# Nanobody variants against a RidA family protein

The target is a RidA family protein from unclassified Chloroflexota.

Target sequence: MERTVVSPAGAPPLAHFSPGIRYGSFLFVAGQTAHEATTFEAQTRAVLDKLGTILRAGGSDYAHVLRCGVYLADIRNFQRMNEIHAVYFRDQPPARTTIECKLARADVLVEIDCVAAVP

Starting nanobody, numbered sequentially along the chain: QVQLVESGGGLVQPGGSLRLSCAASGFTISDYHMGWYRQAPGKQRELVARFPPNGYINYADSVKGRFTISGDNAKNTVYLQMNSLKPEDTAVYYCNAIGVPTDPDEEIKDYWGQGTQVTVSS

Here is the predicted structure of the unmutated complex.
Amino acid sequence: MERTVVSPAGAPPLAHFSPGIRYGSFLFVAGQTAHEATTFEAQTRAVLDKLGTILRAGGSDYAHVLRCGVYLADIRNFQRMNEIHAVYFRDQPPARTTIECKLARADVLVEIDCVAAVP
Amino acid sequence: QVQLVESGGGLVQPGGSLRLSCAASGFTISDYHMGWYRQAPGKQRELVARFPPNGYINYADSVKGRFTISGDNAKNTVYLQMNSLKPEDTAVYYCNAIGVPTDPDEEIKDYWGQGTQVTVSS
């Protein structure tokens, strides 16, 4: 099997990491952030929307996500993250790890990555 | 007040087509995750199609290639075009809308329509 890079339309080919990697029936999606939004809720929504864009580019969708990694700047947002995350994964919840950590930027409140099946 | 009104159900022969409509009032469909679910007698309600605001559509595997969800923002209406209908598609079809909050004080909003019957029989 050969791995292939999956990118949203117009993404630069010289990025320091790939937006997604497809290998066989699996798609690995890089962690997404949305520091441009100001509230935790807005960043979480934007992050999950960005995941969807890459999933689509890789031939997958939210229903085929197998695992998410969730990285929170403040663990007190855990339940609020759960509520918003559940809207996207209502019917087929993935396996999930959620931790508190410092993110690569001070204004990033949440980062989410995922692994999905490609149907 | 928030309302979802389904229409377009009916009796159809196998191989036929129907177009369901879900007219929304009290909110703007482009801000919501819109979807269609169905429930056959004695079965659980199941996803048919979901249409999030980012435009990425998810279909149940059993309907891919036969059903198409779409939206008309000007009419605030979501459609389900159902082609190549099979007896297994017989169910009550429900429209669903879920609003994702962007503000700490907002609640998750989860609305359902009354349902419209689709019957596929010879």

All structures and changes in binding described here are computed predictions, not measurements.

## P101K

Swapping P101 in the binder's CDR3 for lysine gives a predicted loss. The proline rests against the target's R80 and I84, whereas the variant has no reliable pose. Lysine may cost the loop rigidity while bringing a positive charge near R80.

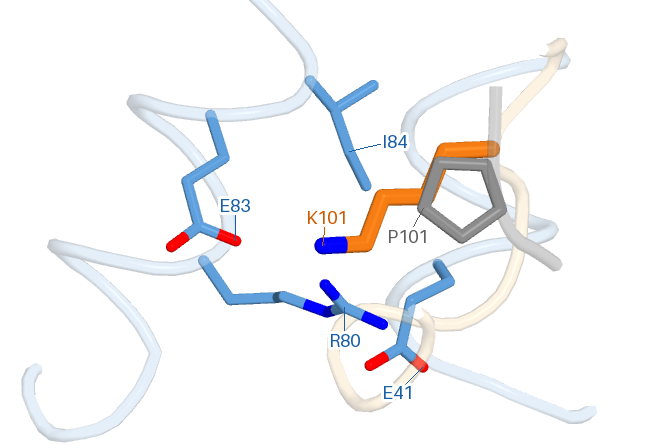
P101K laid onto the parent's pose near target E41, R80, E83 and I84, with the old side chain gray, the new one orange and target residues blue. These views use one predicted model apiece and draw its polar contacts as dashes; the description keeps to bonds found in a majority of the models.

## R50S

With R50S in CDR2, the nanobody is less likely to bind, by the model. The arginine hydrogen-bonds to the backbone of target V87 and forms a salt bridge with D91. Serine is probably too short to occupy this space, though the variant's placement is too uncertain to tell.

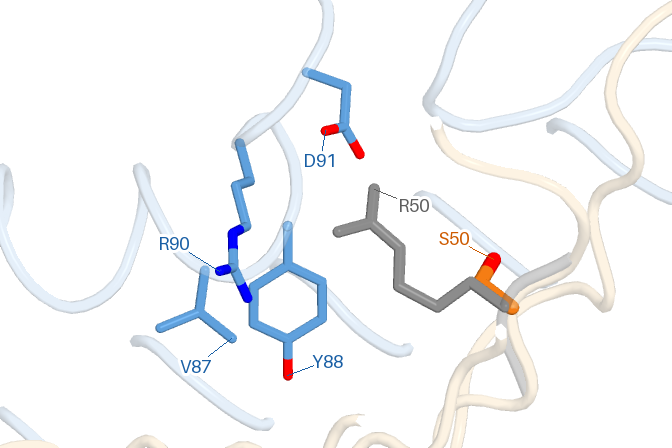
R50S overlaid on the parent's pose beside target V87, Y88, R90 and D91.

## N58Q

N58Q, also in CDR2, makes essentially no predicted difference. Asparagine lies against target D61, while the longer glutamine only grazes D61, Y62 and A63. Binder P104 picks up contact with target T39, but the parent stays as it is.

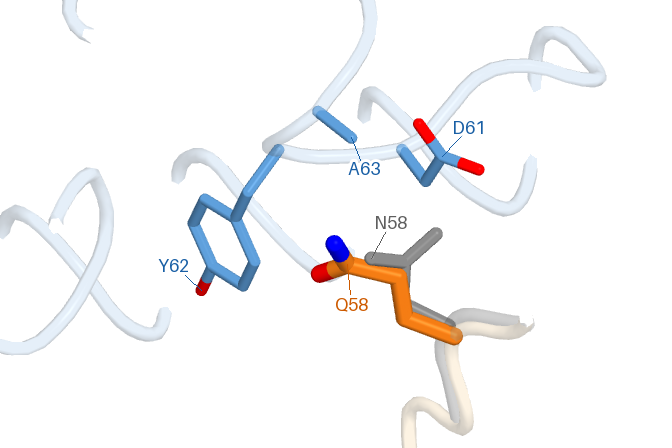
N58Q with target D61, Y62 and A63.

## R50F

Phenylalanine in place of binder R50 brings a predicted loss. Its ring can neither donate arginine's hydrogen bond to target V87 nor pair with D91. The model cannot place this variant with confidence, so its new contacts are unknown.

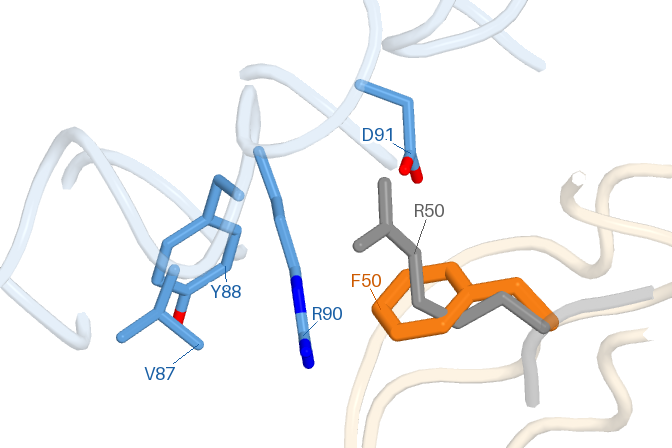
R50F set onto the parent's pose among target V87, Y88, R90 and D91.

## P104V

The CDR3 swap P104V leaves the nanobody less likely to bind, by the model. Proline contacts target E41, and its backbone hydrogen-bonds to R80. No dependable pose emerges with valine, perhaps because proline's ring holds the backbone in the shape that meets R80.

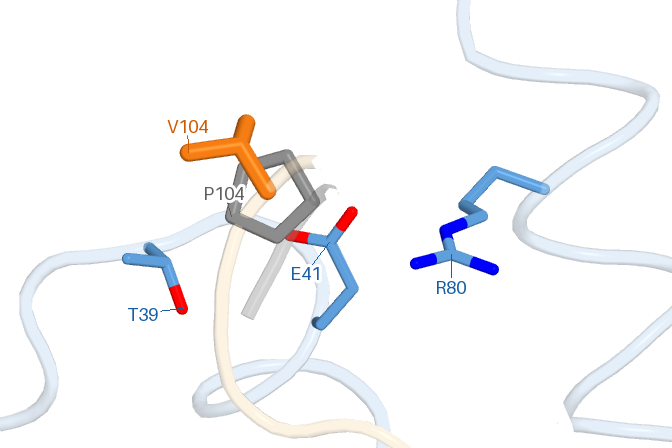
P104V near target T39, E41 and R80.

## P52Y

P52Y in CDR2 yields a predicted gain. Proline makes no lasting contact with the target, but tyrosine nestles against its Y62 and Y88 and hydrogen-bonds to the Y88 backbone. A large ring with a polar tip seems well suited to this previously underused aromatic patch. This variant becomes the parent.

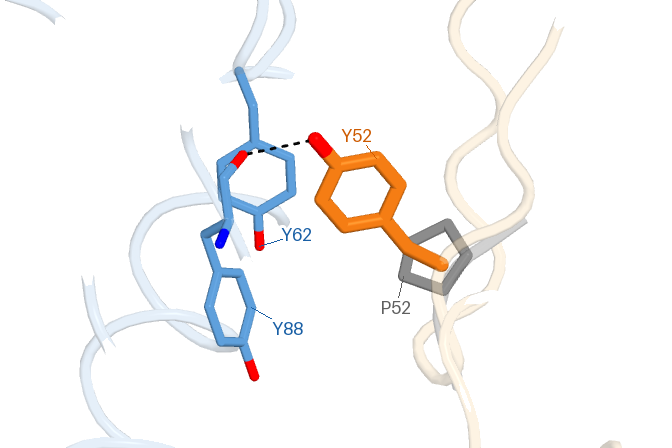
P52Y with target Y62 and Y88.

## R50F alongside Y52

On the new parent, R50F is a predicted loss. Arginine bonds to target V87 and D91, though it also sits near the like-charged R90. Phenylalanine lies against R90 instead, and binder Y37 and I98 also meet that residue. However, Y37 lets go of D91, and binder I108 loses V87. The new contacts apparently do not repay those given up.

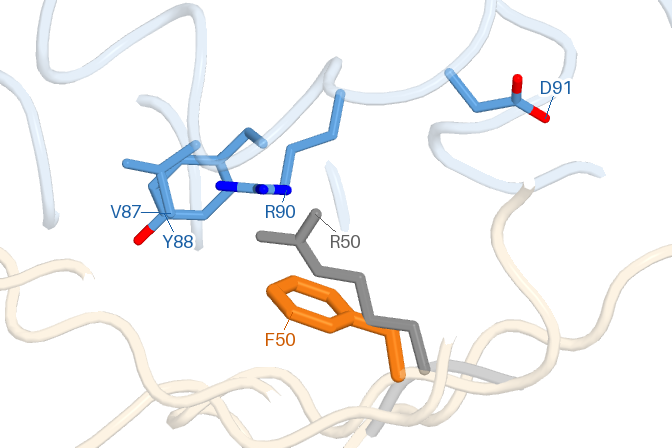
R50F beside target V87, Y88, R90 and D91.

## D110L

A large predicted loss follows D110L in CDR3. Aspartate forms a salt bridge with target R90, which leucine cannot do, and the variant has no trustworthy pose. Replacing a charge with a greasy side chain may suit both R90 and the binder's own loop poorly.

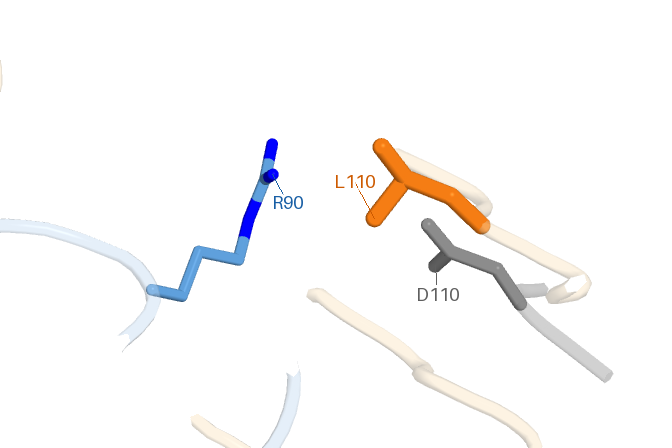
D110L next to target R90.

## Y52D

Y52D makes the nanobody less likely to bind, by the model. Tyrosine's contacts with target Y62 and Y88 disappear, and aspartate sits near the like-charged D49. Binder N54 trades its hydrogen bond to Y62 for one to D49, and I108 loses target V87. Both the missing ring and charge repulsion probably contribute.

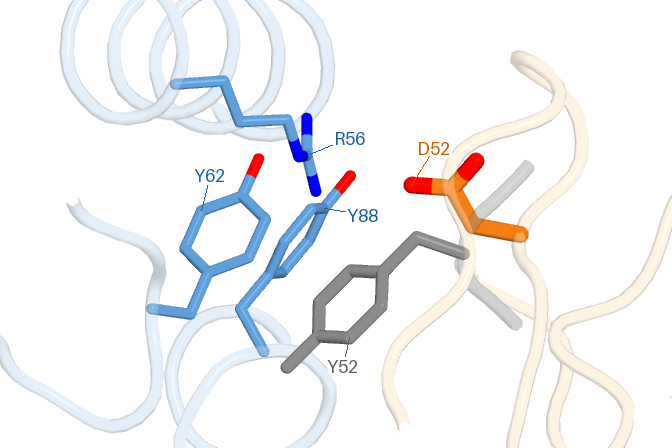
Y52D with target R56, Y62 and Y88.

## P104I

Isoleucine at binder position 104 produces a large predicted loss. The parent's proline touches target E41 and bonds to R80 through its backbone, while the variant cannot be placed reliably. Together with P104V, this suggests that a branched hydrophobic side chain is no substitute for proline's backbone constraint.

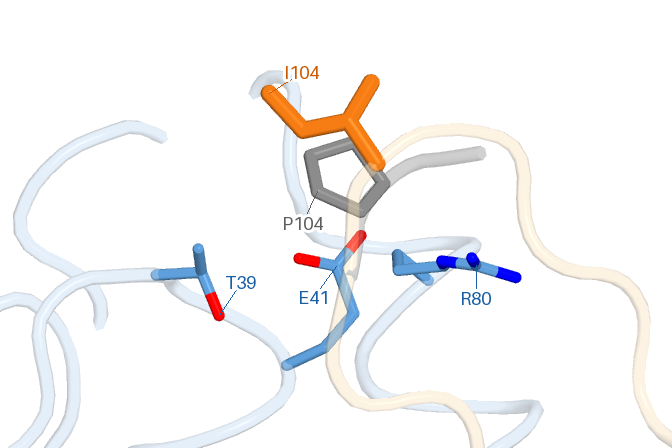
P104I near target T39, E41 and R80.

## T102L

With T102L in CDR3, the nanobody is much less likely to bind, by the model. Threonine fits against A42 and R45 on a target helix, and its backbone hydrogen-bonds to T39. The leucine variant's position is unresolved, but its extra bulk plausibly crowds this close approach.

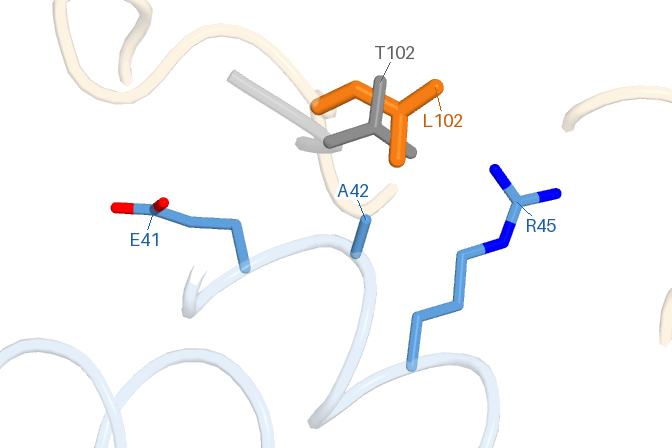
T102L beside target E41, A42 and R45.

## N54S

Shortening N54 in CDR2 to serine results in a predicted loss. Asparagine hydrogen-bonds to target Y62, whereas serine merely brushes R56, probably lacking the reach to keep that bond. Elsewhere, binder R50 gains contact with target V87, and Y37 no longer lies against D91.

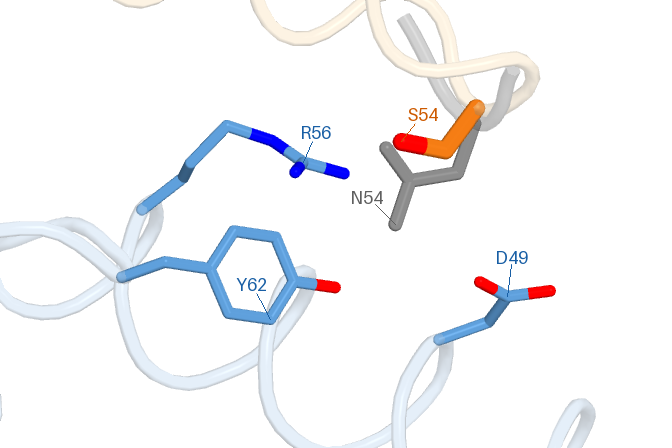
N54S with target D49, R56 and Y62.

## G55V

The CDR2 swap G55V is a large predicted loss. Glycine has no consistent target contact and the variant has no reliable pose, so contacts do not explain the result. Glycine may allow a tight turn that valine resists, positioning the neighbouring binder residues N54 and Y56.

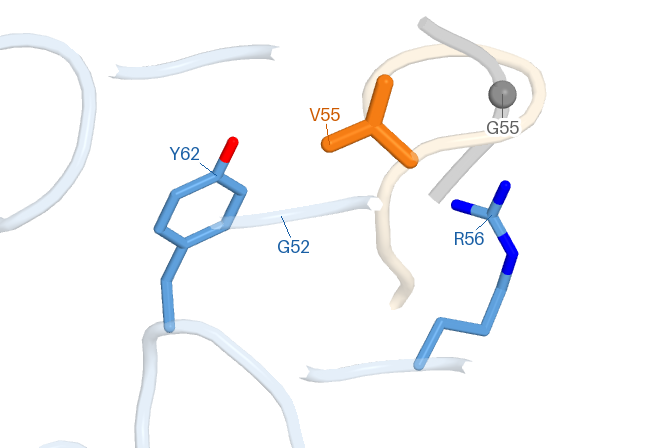
G55V near target G52, R56 and Y62.

## R50L

R50L leaves predicted binding about level, and the parent is kept. Arginine's bonds to target V87 and D91 go, as does its like-charge encounter with R90, which leucine only skims. Binder Y37 also loses D91, and D110 loses its salt bridge with R90.

Relief of repulsion may offset these losses, but the contacts do not explain why leucine is tolerated when phenylalanine is not. Neither salt bridge appears indispensable, so the D110L outcome probably reflects more than a broken charge pair.

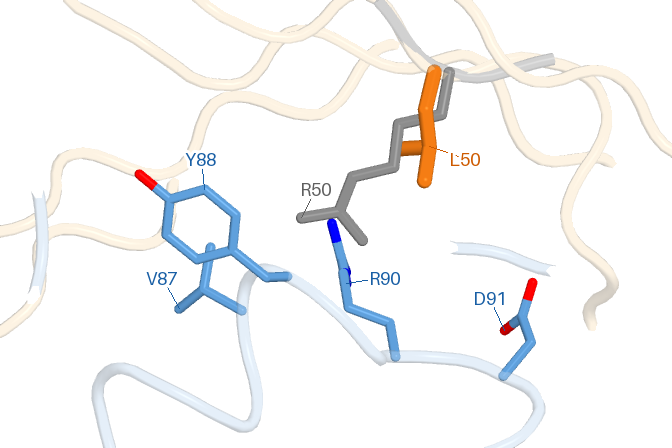
R50L among target V87, Y88, R90 and D91.

## P101R

Arginine in place of binder P101 makes the nanobody much less likely to bind, by the model. Proline contacts target R80 in this parent, and the variant finds no settled pose. As with lysine, a flexible, positive side chain may both loosen CDR3 and repel R80.

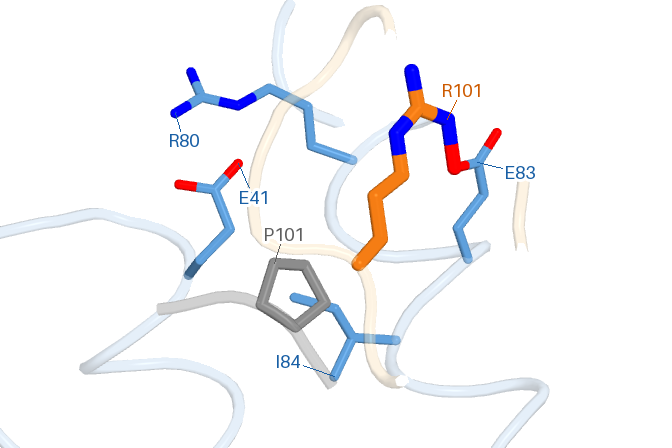
P101R near target E41, R80, E83 and I84.

## H33F

H33F in CDR1 delivers a large predicted gain. Histidine and phenylalanine both sit against target V87 and Y88, so the benefit may come from a less polar ring matching that hydrophobic surface. Binder R50 and I98 also gain contact with target R90, and N54 adds a hydrogen bond to D49. The swap is carried forward.

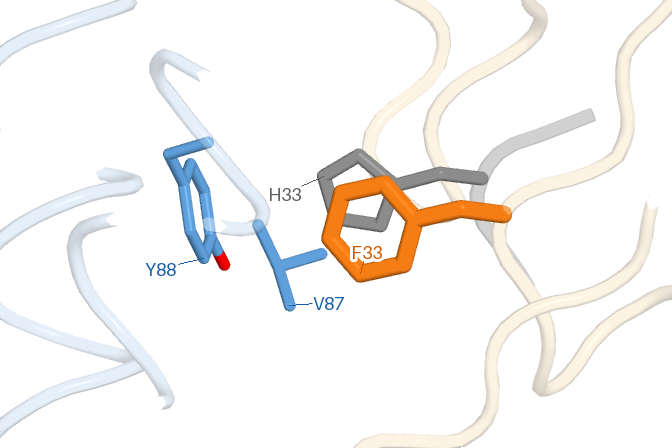
H33F against target V87 and Y88.

## P52Y and H33F together

The best design overall combines P52Y and H33F. It is much more likely to bind than the starting nanobody, by the model, although its interface is predicted with only moderate confidence.

Final sequence: QVQLVESGGGLVQPGGSLRLSCAASGFTISDYFMGWYRQAPGKQRELVARFYPNGYINYADSVKGRFTISGDNAKNTVYLQMNSLKPEDTAVYYCNAIGVPTDPDEEIKDYWGQGTQVTVSS

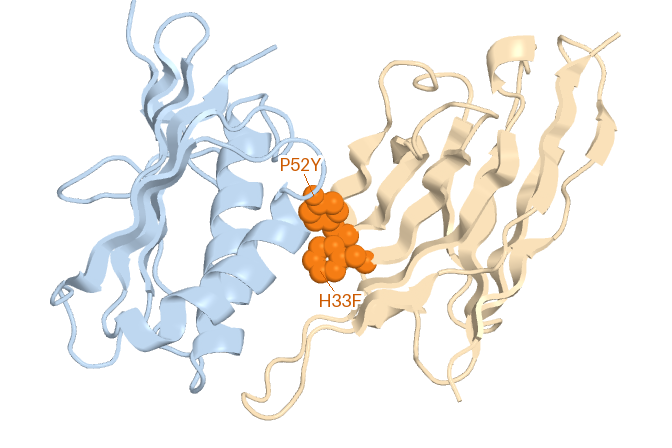
The whole final complex, with the target pale blue, the binder pale orange and side chains that differ from the start as orange spheres.

## What the target wants

The predictions favor aromatic side chains on the patch formed by target Y62, V87 and Y88: a nonpolar ring at binder position 33, and tyrosine at 52, where it can also bond to the target backbone. Nearby, they favor asparagine at 54 to reach target D49 and Y62, and glycine at 55.

In CDR3, they favor keeping P101, P104, the compact T102 and the acidic D110. This loop hydrogen-bonds through its backbone to target T39, R45 and R80, while its hydrophobic I98, V100 and I108 cover the helical surface around target I84 and V87. Binder N96 and D110 engage target R90, and framework Y37 and L47 meet D91.

There is some room at binder position 50, which takes arginine or leucine, and at 58, which takes asparagine or glutamine. The predictions argue against serine or phenylalanine at 50, aspartate at 52, serine at 54, valine at 55, positive charge at 101, and branched hydrophobic replacements at 102, 104 and 110.